Biochemist: The target is a DUF4440 domain-containing protein, or possibly one domain of it: MKRLFLILAALSYSTIGDAQTKSDEDAVRALPRAFCEAWAKHDGHQLATIMAEDVDFVTVGGAWFHGRADFEKYHTRLLSGRFRDSTNTPLETIVRFLRPDEAVVHWSWTIERDKNPDGSPRPKRFGIMTMLAKKQNDIWLVAVAQNTNAGPGAPEADDIKLPIRLPKATPKP

The starting design is a 67-residue minibinder: MTEEQVIEVYREGKEDGVDDLQAAKYALRALAKSEGKSPSDEELKANAIEDLKSILKDSVAAVFAKL

Predicted complex (target, then binder):
Amino acid sequence: MKRLFLILAALSYSTIGDAQTKSDEDAVRALPRAFCEAWAKHDGHQLATIMAEDVDFVTVGGAWFHGRADFEKYHTRLLSGRFRDSTNTPLETIVRFLRPDEAVVHWSWTIERDKNPDGSPRPKRFGIMTMLAKKQNDIWLVAVAQNTNAGPGAPEADDIKLPIRLPKATPKP
Amino acid sequence: MTEEQVIEVYREGKEDGVDDLQAAKYALRALAKSEGKSPSDEELKANAIEDLKSILKDSVAAVFAKL
């Protein structure tokens, strides 16, 4: 009787664990899509809903916003101003679970039709955002994000591919 | 353009990570465009920070608290 109970408990834990892991991957992969959906609506409040209350968000320009409220204020101003005609499109997403409740999300993006502060147009551009996502109360939120613009030698936006498992560059000493 | 709008353009440049000179140039180009002008980069570069400070004289304390 004791051996039979152990077998049933093990099967139950395996089934629960597999379902929870798949649900977590789906939720984390949804974060870049939710980011870009809110951007397309130019809705800074909706954009802020995926951020942790104490988020640290670093923009491509090195501006550091601490807290969901300051993140929302900045992006609301941006998306209603010089970015009001812009789109942000997710391209590729790589998820790495560091712990059951912590994931790193690397995702590439392209932005079109944004403007410089003086109103001059910007060309279509691309970059990579890295998010640290944390699960709190069964909800995955962005706890840390850092964004990077591609440099002048970067590939065209249509050719952006995240390096996955097979790095192309030789490490420097 | 109001002084507040000019200050906002400068601040947006700083948030984009440009230096003080480039942020001042953004602000002065926006102001010049609102007046139907197109100053050269060299004209802006030589005087941009001093010109911006002169324009913002009435709001200096509030501006410097945010810059």
């Amino acid at each position: 009787m004791k051996r039979l109970f152990l077998i049933l408990a093990a099967l139950s834990y395996s089934t629960i664990g597999d379902a929870q892991t798949k649900s977590d991957e789906d939720a984390v992969r949804a974060l870049p899509r939710a980011f870009c959906e809110a951007w397309a609506k130019h809705d800074g409040h909706q954009l802020a809903t995926i951020m942790a209350e104490d988020v640290d968000f670093v923009t491509v320009g090195g501006a550091w916003f601490h807290g969901r409220a300051d993140f929302e204020k900045y992006h609301t101003r941006l998306l209603s101003g010089r970015f009001r005609d812009s789109t942000n499109t997710p391209l590729e997403t790589i998820v790495r679970f560091l712990r059951p409740d912590e994931a790193v999300v690397h995702w590439s993006w392209t932005i079109e039709r944004d403007k410089n502060p003086d109103g001059s147009p910007r060309p279509k551009r691309f970059g990579i955002m890295t998010m640290l996502a944390k699960k709190q109360n069964d909800i995955w939120l962005v706890a840390v994000a850092q964004n990077t613009n591609a440099g002048p030698g970067a590939p065209e936006a249509d050719d952006i591919k995240l390096p996955i498992r097979l790095p192309k560059a030789t490490p420097k000493p | 353009m109001t002084e507040e709008q000019v200050i906002e353009v400068y601040r947006e440049g700083k948030e984009d990570g440009v230096d003080d000179l480039q942020a001042a140039k953004y602000a002065l180009r926006a102001l010049a465009k609102s007046e139907g002008k197109s100053p050269s980069d060299e004209e802006l570069k030589a005087n941009a920070i001093e010109d911006l400070k002169s324009i913002l004289k009435d709001s200096v304390a509030a501006v410097f608290a945010k810059l």

How does it sit?

Structural biologist: All structures and binding outcomes here are computed, not measured. On the binder's first helix, E8 and E15 form salt bridges with target R77, E12 with R82, and D16 with R82 and R122. V9 and E12 rest on target P117, and E15 on Y74. From the second helix, Y26 lies along the target's N116–P117–D118 loop, while R29 and A30 meet D118.

Biochemist: Binder K57, in a loop, makes no steady contact with the target. Would K57G make the binder better?

Structural biologist: Probably, yes, and this mutant becomes the template. G57 makes no contact either, so the interface doesn't explain the gain. Glycine may ease the loop's backbone geometry.

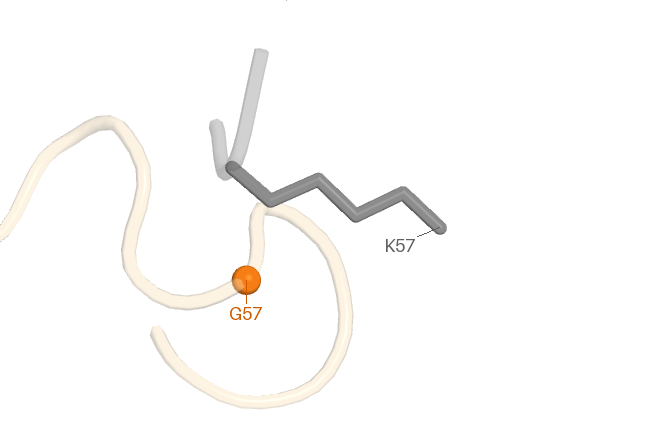
K57G, with no target residue close enough to draw; close-ups show old side chains in gray, new ones in orange and target residues in blue. Only one of the repeated predictions is pictured each time, with dashes for its possible hydrogen bonds; the text counts only contacts that most of the models share.

Biochemist: In this template, E12 rests on target P117 and R29 pairs with D118. Would E12K/R29E strengthen the grip?

Structural biologist: No, the predicted grip is far weaker, and no reliable bound arrangement emerges. Both reversals probably bring like charges together: lysine near the target's arginines, glutamate beside D118.

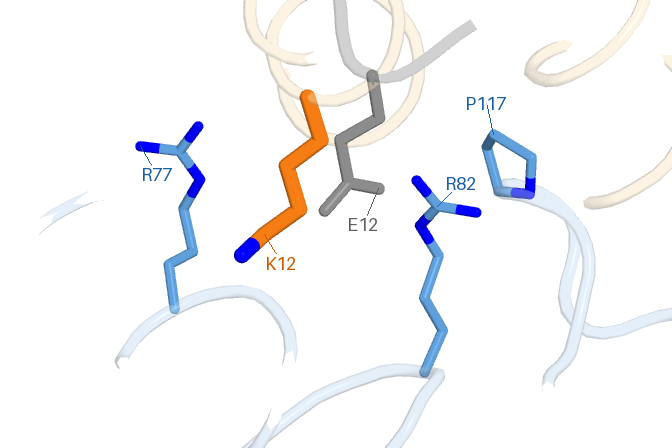
E12K, laid onto the earlier design's pose, with target R77, R82 and P117.

Biochemist: E8 pairs with target R77, and G57 touches nothing. If we introduced E8K/G57K, should we expect an improvement?

Structural biologist: No, expect a large decline. Neither lysine holds a contact. Losing the R77 salt bridge is a plausible cause, but this mutant also undoes the helpful glycine.

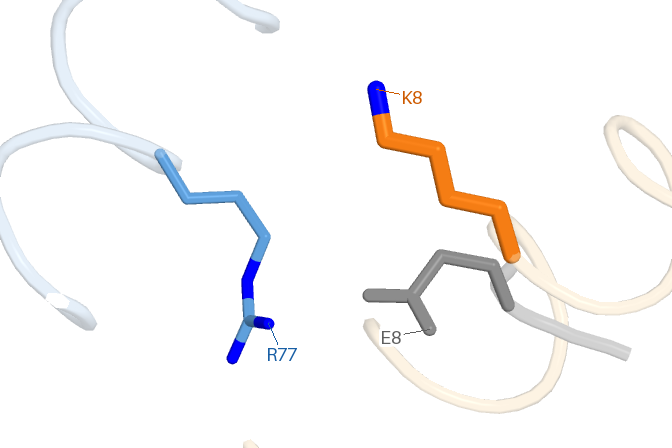
E8K with target R77.

Biochemist: E15 meets target Y74 and R77, and D16 bridges R82 and R122. Say whether E15N/D16N raises binding.

Structural biologist: It doesn't; predicted binding drops sharply, and the binder's placement becomes uncertain. Asparagine can hydrogen-bond but has no charge, which suggests these arginines need more than a polar partner.

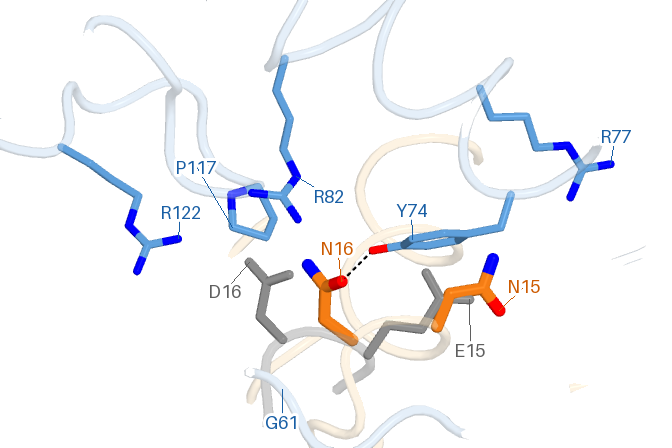
E15N/D16N with target residues including Y74, R77, R82 and R122.

Biochemist: R29 and A30 both lie against target D118, R29 with a salt bridge. Would R29H/A30Y make the binder better?

Structural biologist: Probably not; it looks worse. Both new residues touch D118, but the salt bridge is gone. Histidine is shorter and mostly neutral, and tyrosine may be too bulky; either could be responsible.

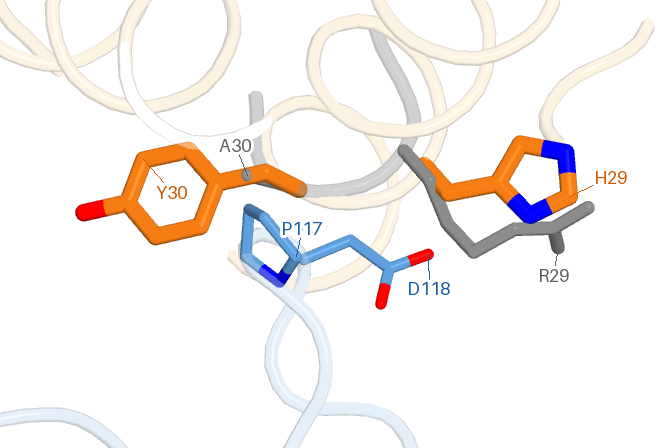
R29H/A30Y with target P117 and D118.

Biochemist: L28 in the second helix and E42 in the third have no lasting target contacts. Would L28I/E42P strengthen the grip?

Structural biologist: Yes, binding is predicted to strengthen, and both replacements join the template. Neither new residue engages the target. They might adjust the binder's own packing or rigidity, but I can't separate their contributions.

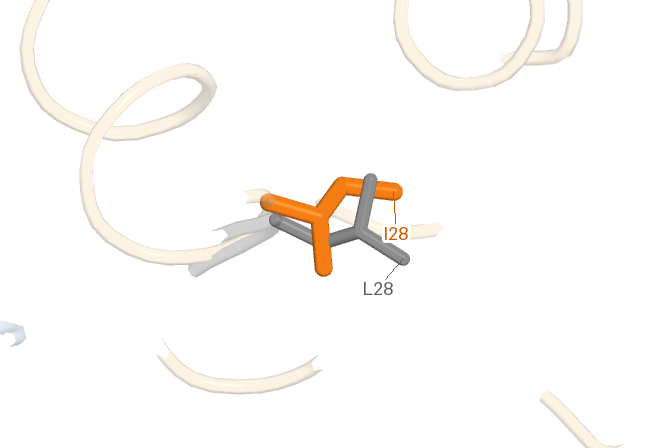
L28I, with no target residue near enough to show.

Biochemist: V9 sits on target P117, and D16 pairs with R82 and R122. With V9T/D16Y, should we expect an improvement?

Structural biologist: No, expect a steep decline, with no dependable docking. Threonine makes a nonpolar contact more polar, while tyrosine swaps a charge for a large ring. Both could hurt.

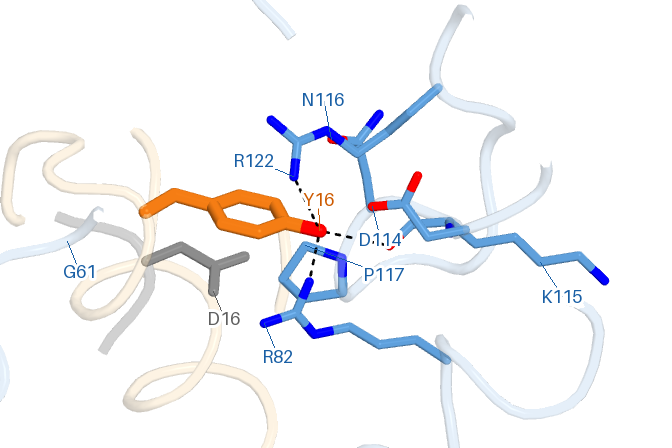
D16Y with target residues including R82, P117 and R122.

Biochemist: Y26 now hydrogen-bonds to target N116 as well as lying along its loop, and D16 holds the same arginines. Say whether D16M/Y26A raises binding.

Structural biologist: It doesn't; computed binding is much lower, and the complex is poorly defined. Methionine can't form salt bridges and alanine can't cover the loop, so both helices probably lose support.

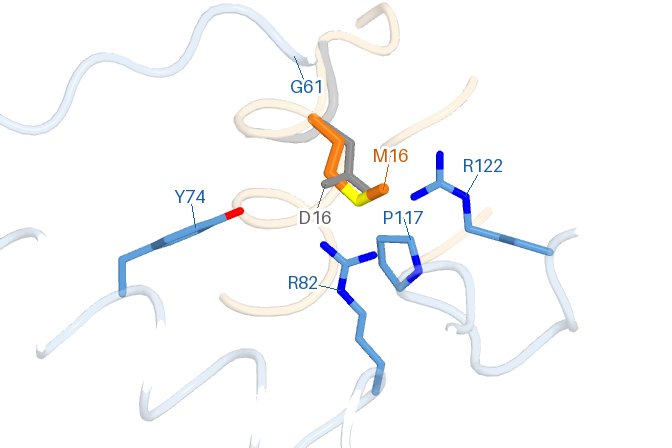
D16M, superimposed on the earlier design's pose, with target residues including R82, P117 and R122.

Biochemist: A30 rests against target D118. Would A30V alone make the binder better?

Structural biologist: Probably not; it looks worse. Valine still touches D118. I suspect there is little room here, which would also fit the tyrosine mutant, and valine suits a helix less well than alanine.

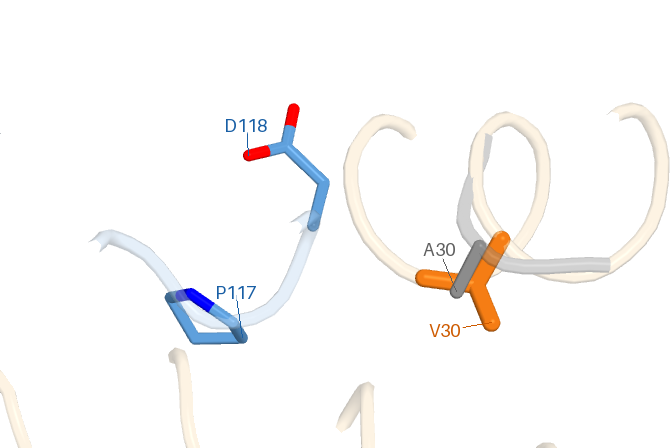
A30V with target P117 and D118.

Biochemist: E12 currently pairs with target R82 and rests on P117. Would E12D strengthen the grip?

Structural biologist: No, the modelled grip weakens. Yet aspartate keeps those contacts and adds a salt bridge to R77, so the contacts don't explain the loss. Glutamate's longer reach or greater helix propensity may matter.

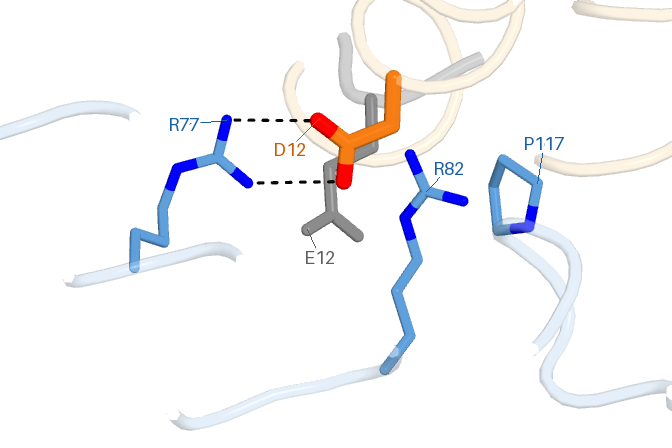
E12D with target R77, R82 and P117.

Biochemist: E8 pairs with target R77, D16 with R82 and R122, and G17, in a loop, just grazes target G61. Should we expect E8D/D16F/G17N to improve things?

Structural biologist: No, expect a large decline, with the binding position unresolved. Losing D16's charge would fit the other mutants at that position, but shortening E8 or restricting the glycine's backbone could contribute.

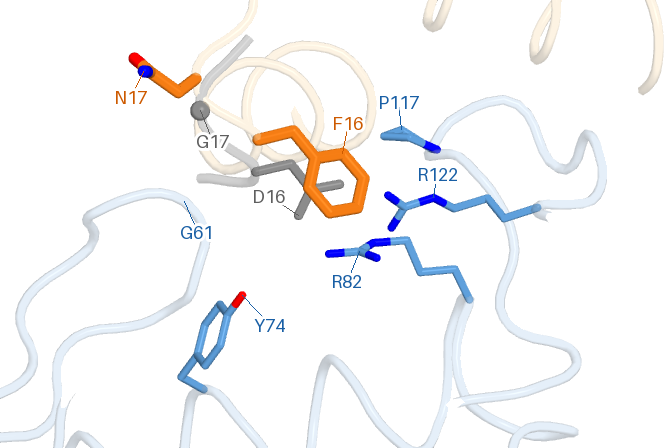
D16F/G17N with target residues including G61, R82 and R122.

Biochemist: Y26 lies on the target loop and hydrogen-bonds to N116, while D58 and A62 make no steady contact. Say whether Y26F/D58G/A62E raises binding.

Structural biologist: It doesn't; predicted binding is flat, and the template stays. Phenylalanine covers N116, P117 and D118 without the hydrogen bond, and G58 and E62 stay off the target. The ring seems to matter more than the hydroxyl, unless those other replacements mask a loss.

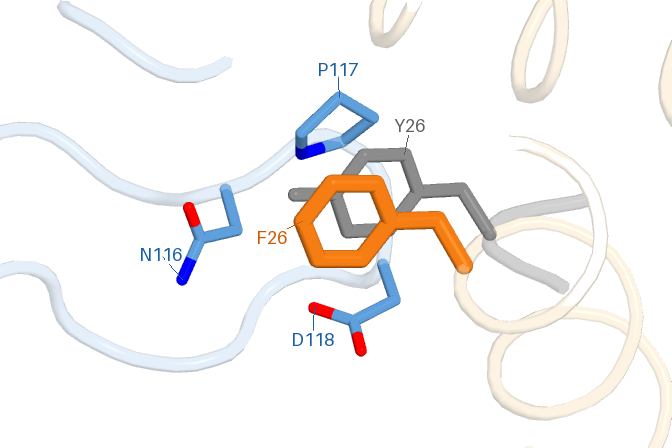
Y26F with target N116, P117 and D118.

Biochemist: Would Y26H/A30S, changing that same tyrosine and the alanine against target D118, make the binder better?

Structural biologist: Probably not; it looks far worse, and no convincing complex forms. Histidine is a smaller, more polar ring and may cover the loop poorly, though serine could share the blame.

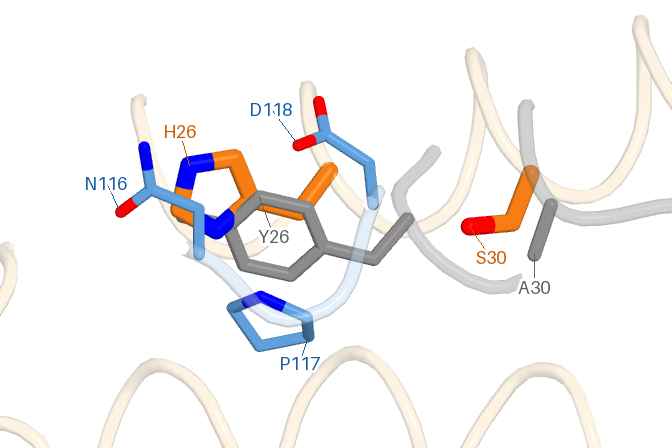
Y26H/A30S with target N116, P117 and D118.

Biochemist: A48, D51 and S54, in the third helix, have no steady hold on the target. Would A48V/D51L/S54D strengthen the grip?

Structural biologist: Yes, the prediction is stronger binding, and all three enter the template. None gains a target contact. Valine and leucine might firm up the binder's own packing, but no replacement can be credited individually.

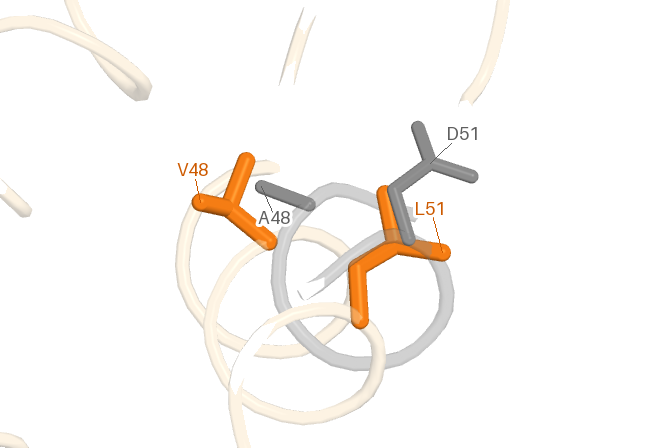
A48V/D51L, with no target residue within drawing range.

Biochemist: E8 pairs with target R77, and E12 now bridges R77 and R82 while resting on P117. With E8L/E12K, should we expect an improvement?

Structural biologist: No, expect a severe decline. L8 makes no steady contact, and K12 keeps only P117. Elsewhere, E15 leaves target Y74 and R29 loses its salt bridge to D118. Stripping acids from the arginine patch seems to unsettle the wider interface.

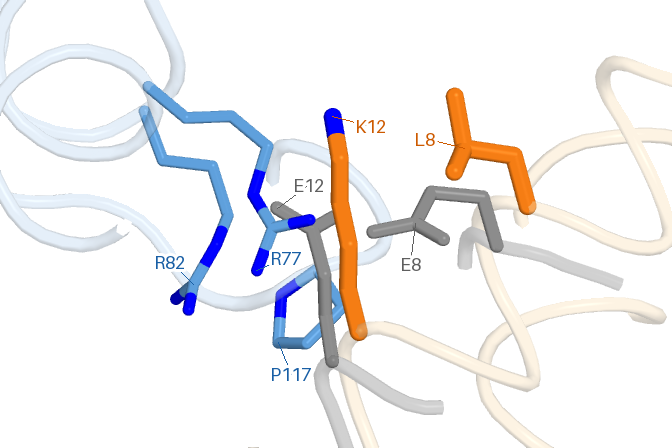
E8L/E12K with target R77, R82 and P117.

Biochemist: G13, in the first helix, brushes target P117, and A30 now only skims D118. Say whether G13D/A30L raises binding.

Structural biologist: It doesn't; predicted binding falls a long way, with no trustworthy placement. Both replacements add bulk where the binder passes close to the target loop, so crowding is a reasonable guess.

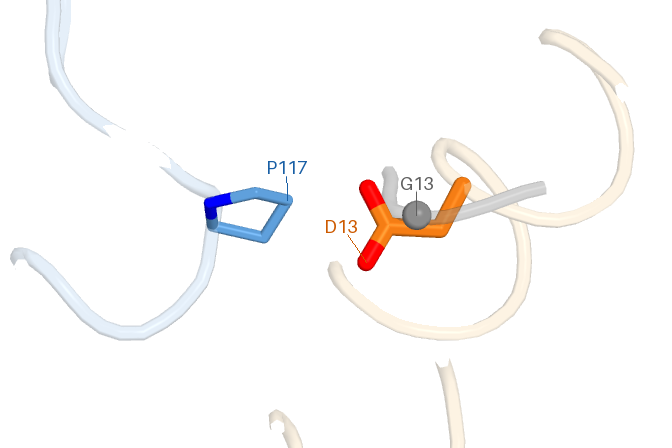
G13D, overlaid on the earlier design's pose, with target P117.

Biochemist: Which design is best overall?

Structural biologist: The template carrying L28I/E42P/A48V/D51L/S54D/K57G: MTEEQVIEVYREGKEDGVDDLQAAKYAIRALAKSEGKSPSDPELKANVIELLKDILGDSVAAVFAKL

It is predicted to bind far better than the start, with a confidently modelled interface, although none of its replacements steadily touches the target.

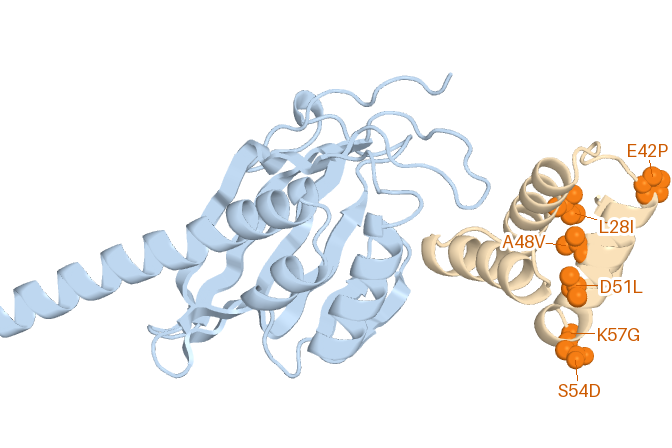
The final complex, with the target pale blue, the binder pale orange and side chains that differ from the start as orange spheres.

Biochemist: So what does this target want from a binder?

Structural biologist: The predictions favor acidic side chains facing its arginines: binder E8 and E15 at R77, D16 at R82, and E12 reaching both, with glutamate preferred to aspartate at 12. E15 also lies against target Y74. Along the target's N116–D118 loop, they favor nonpolar V9 on P117, tyrosine or perhaps phenylalanine at 26, and positive R29 against D118.

They argue against neutralizing or reversing those charges, shrinking the ring at 26, or enlarging A30 and possibly G13. Most of that evidence comes from combined replacements, so individual roles remain inferences. The predicted gains come from keeping those contact residues and changing positions outside the interface.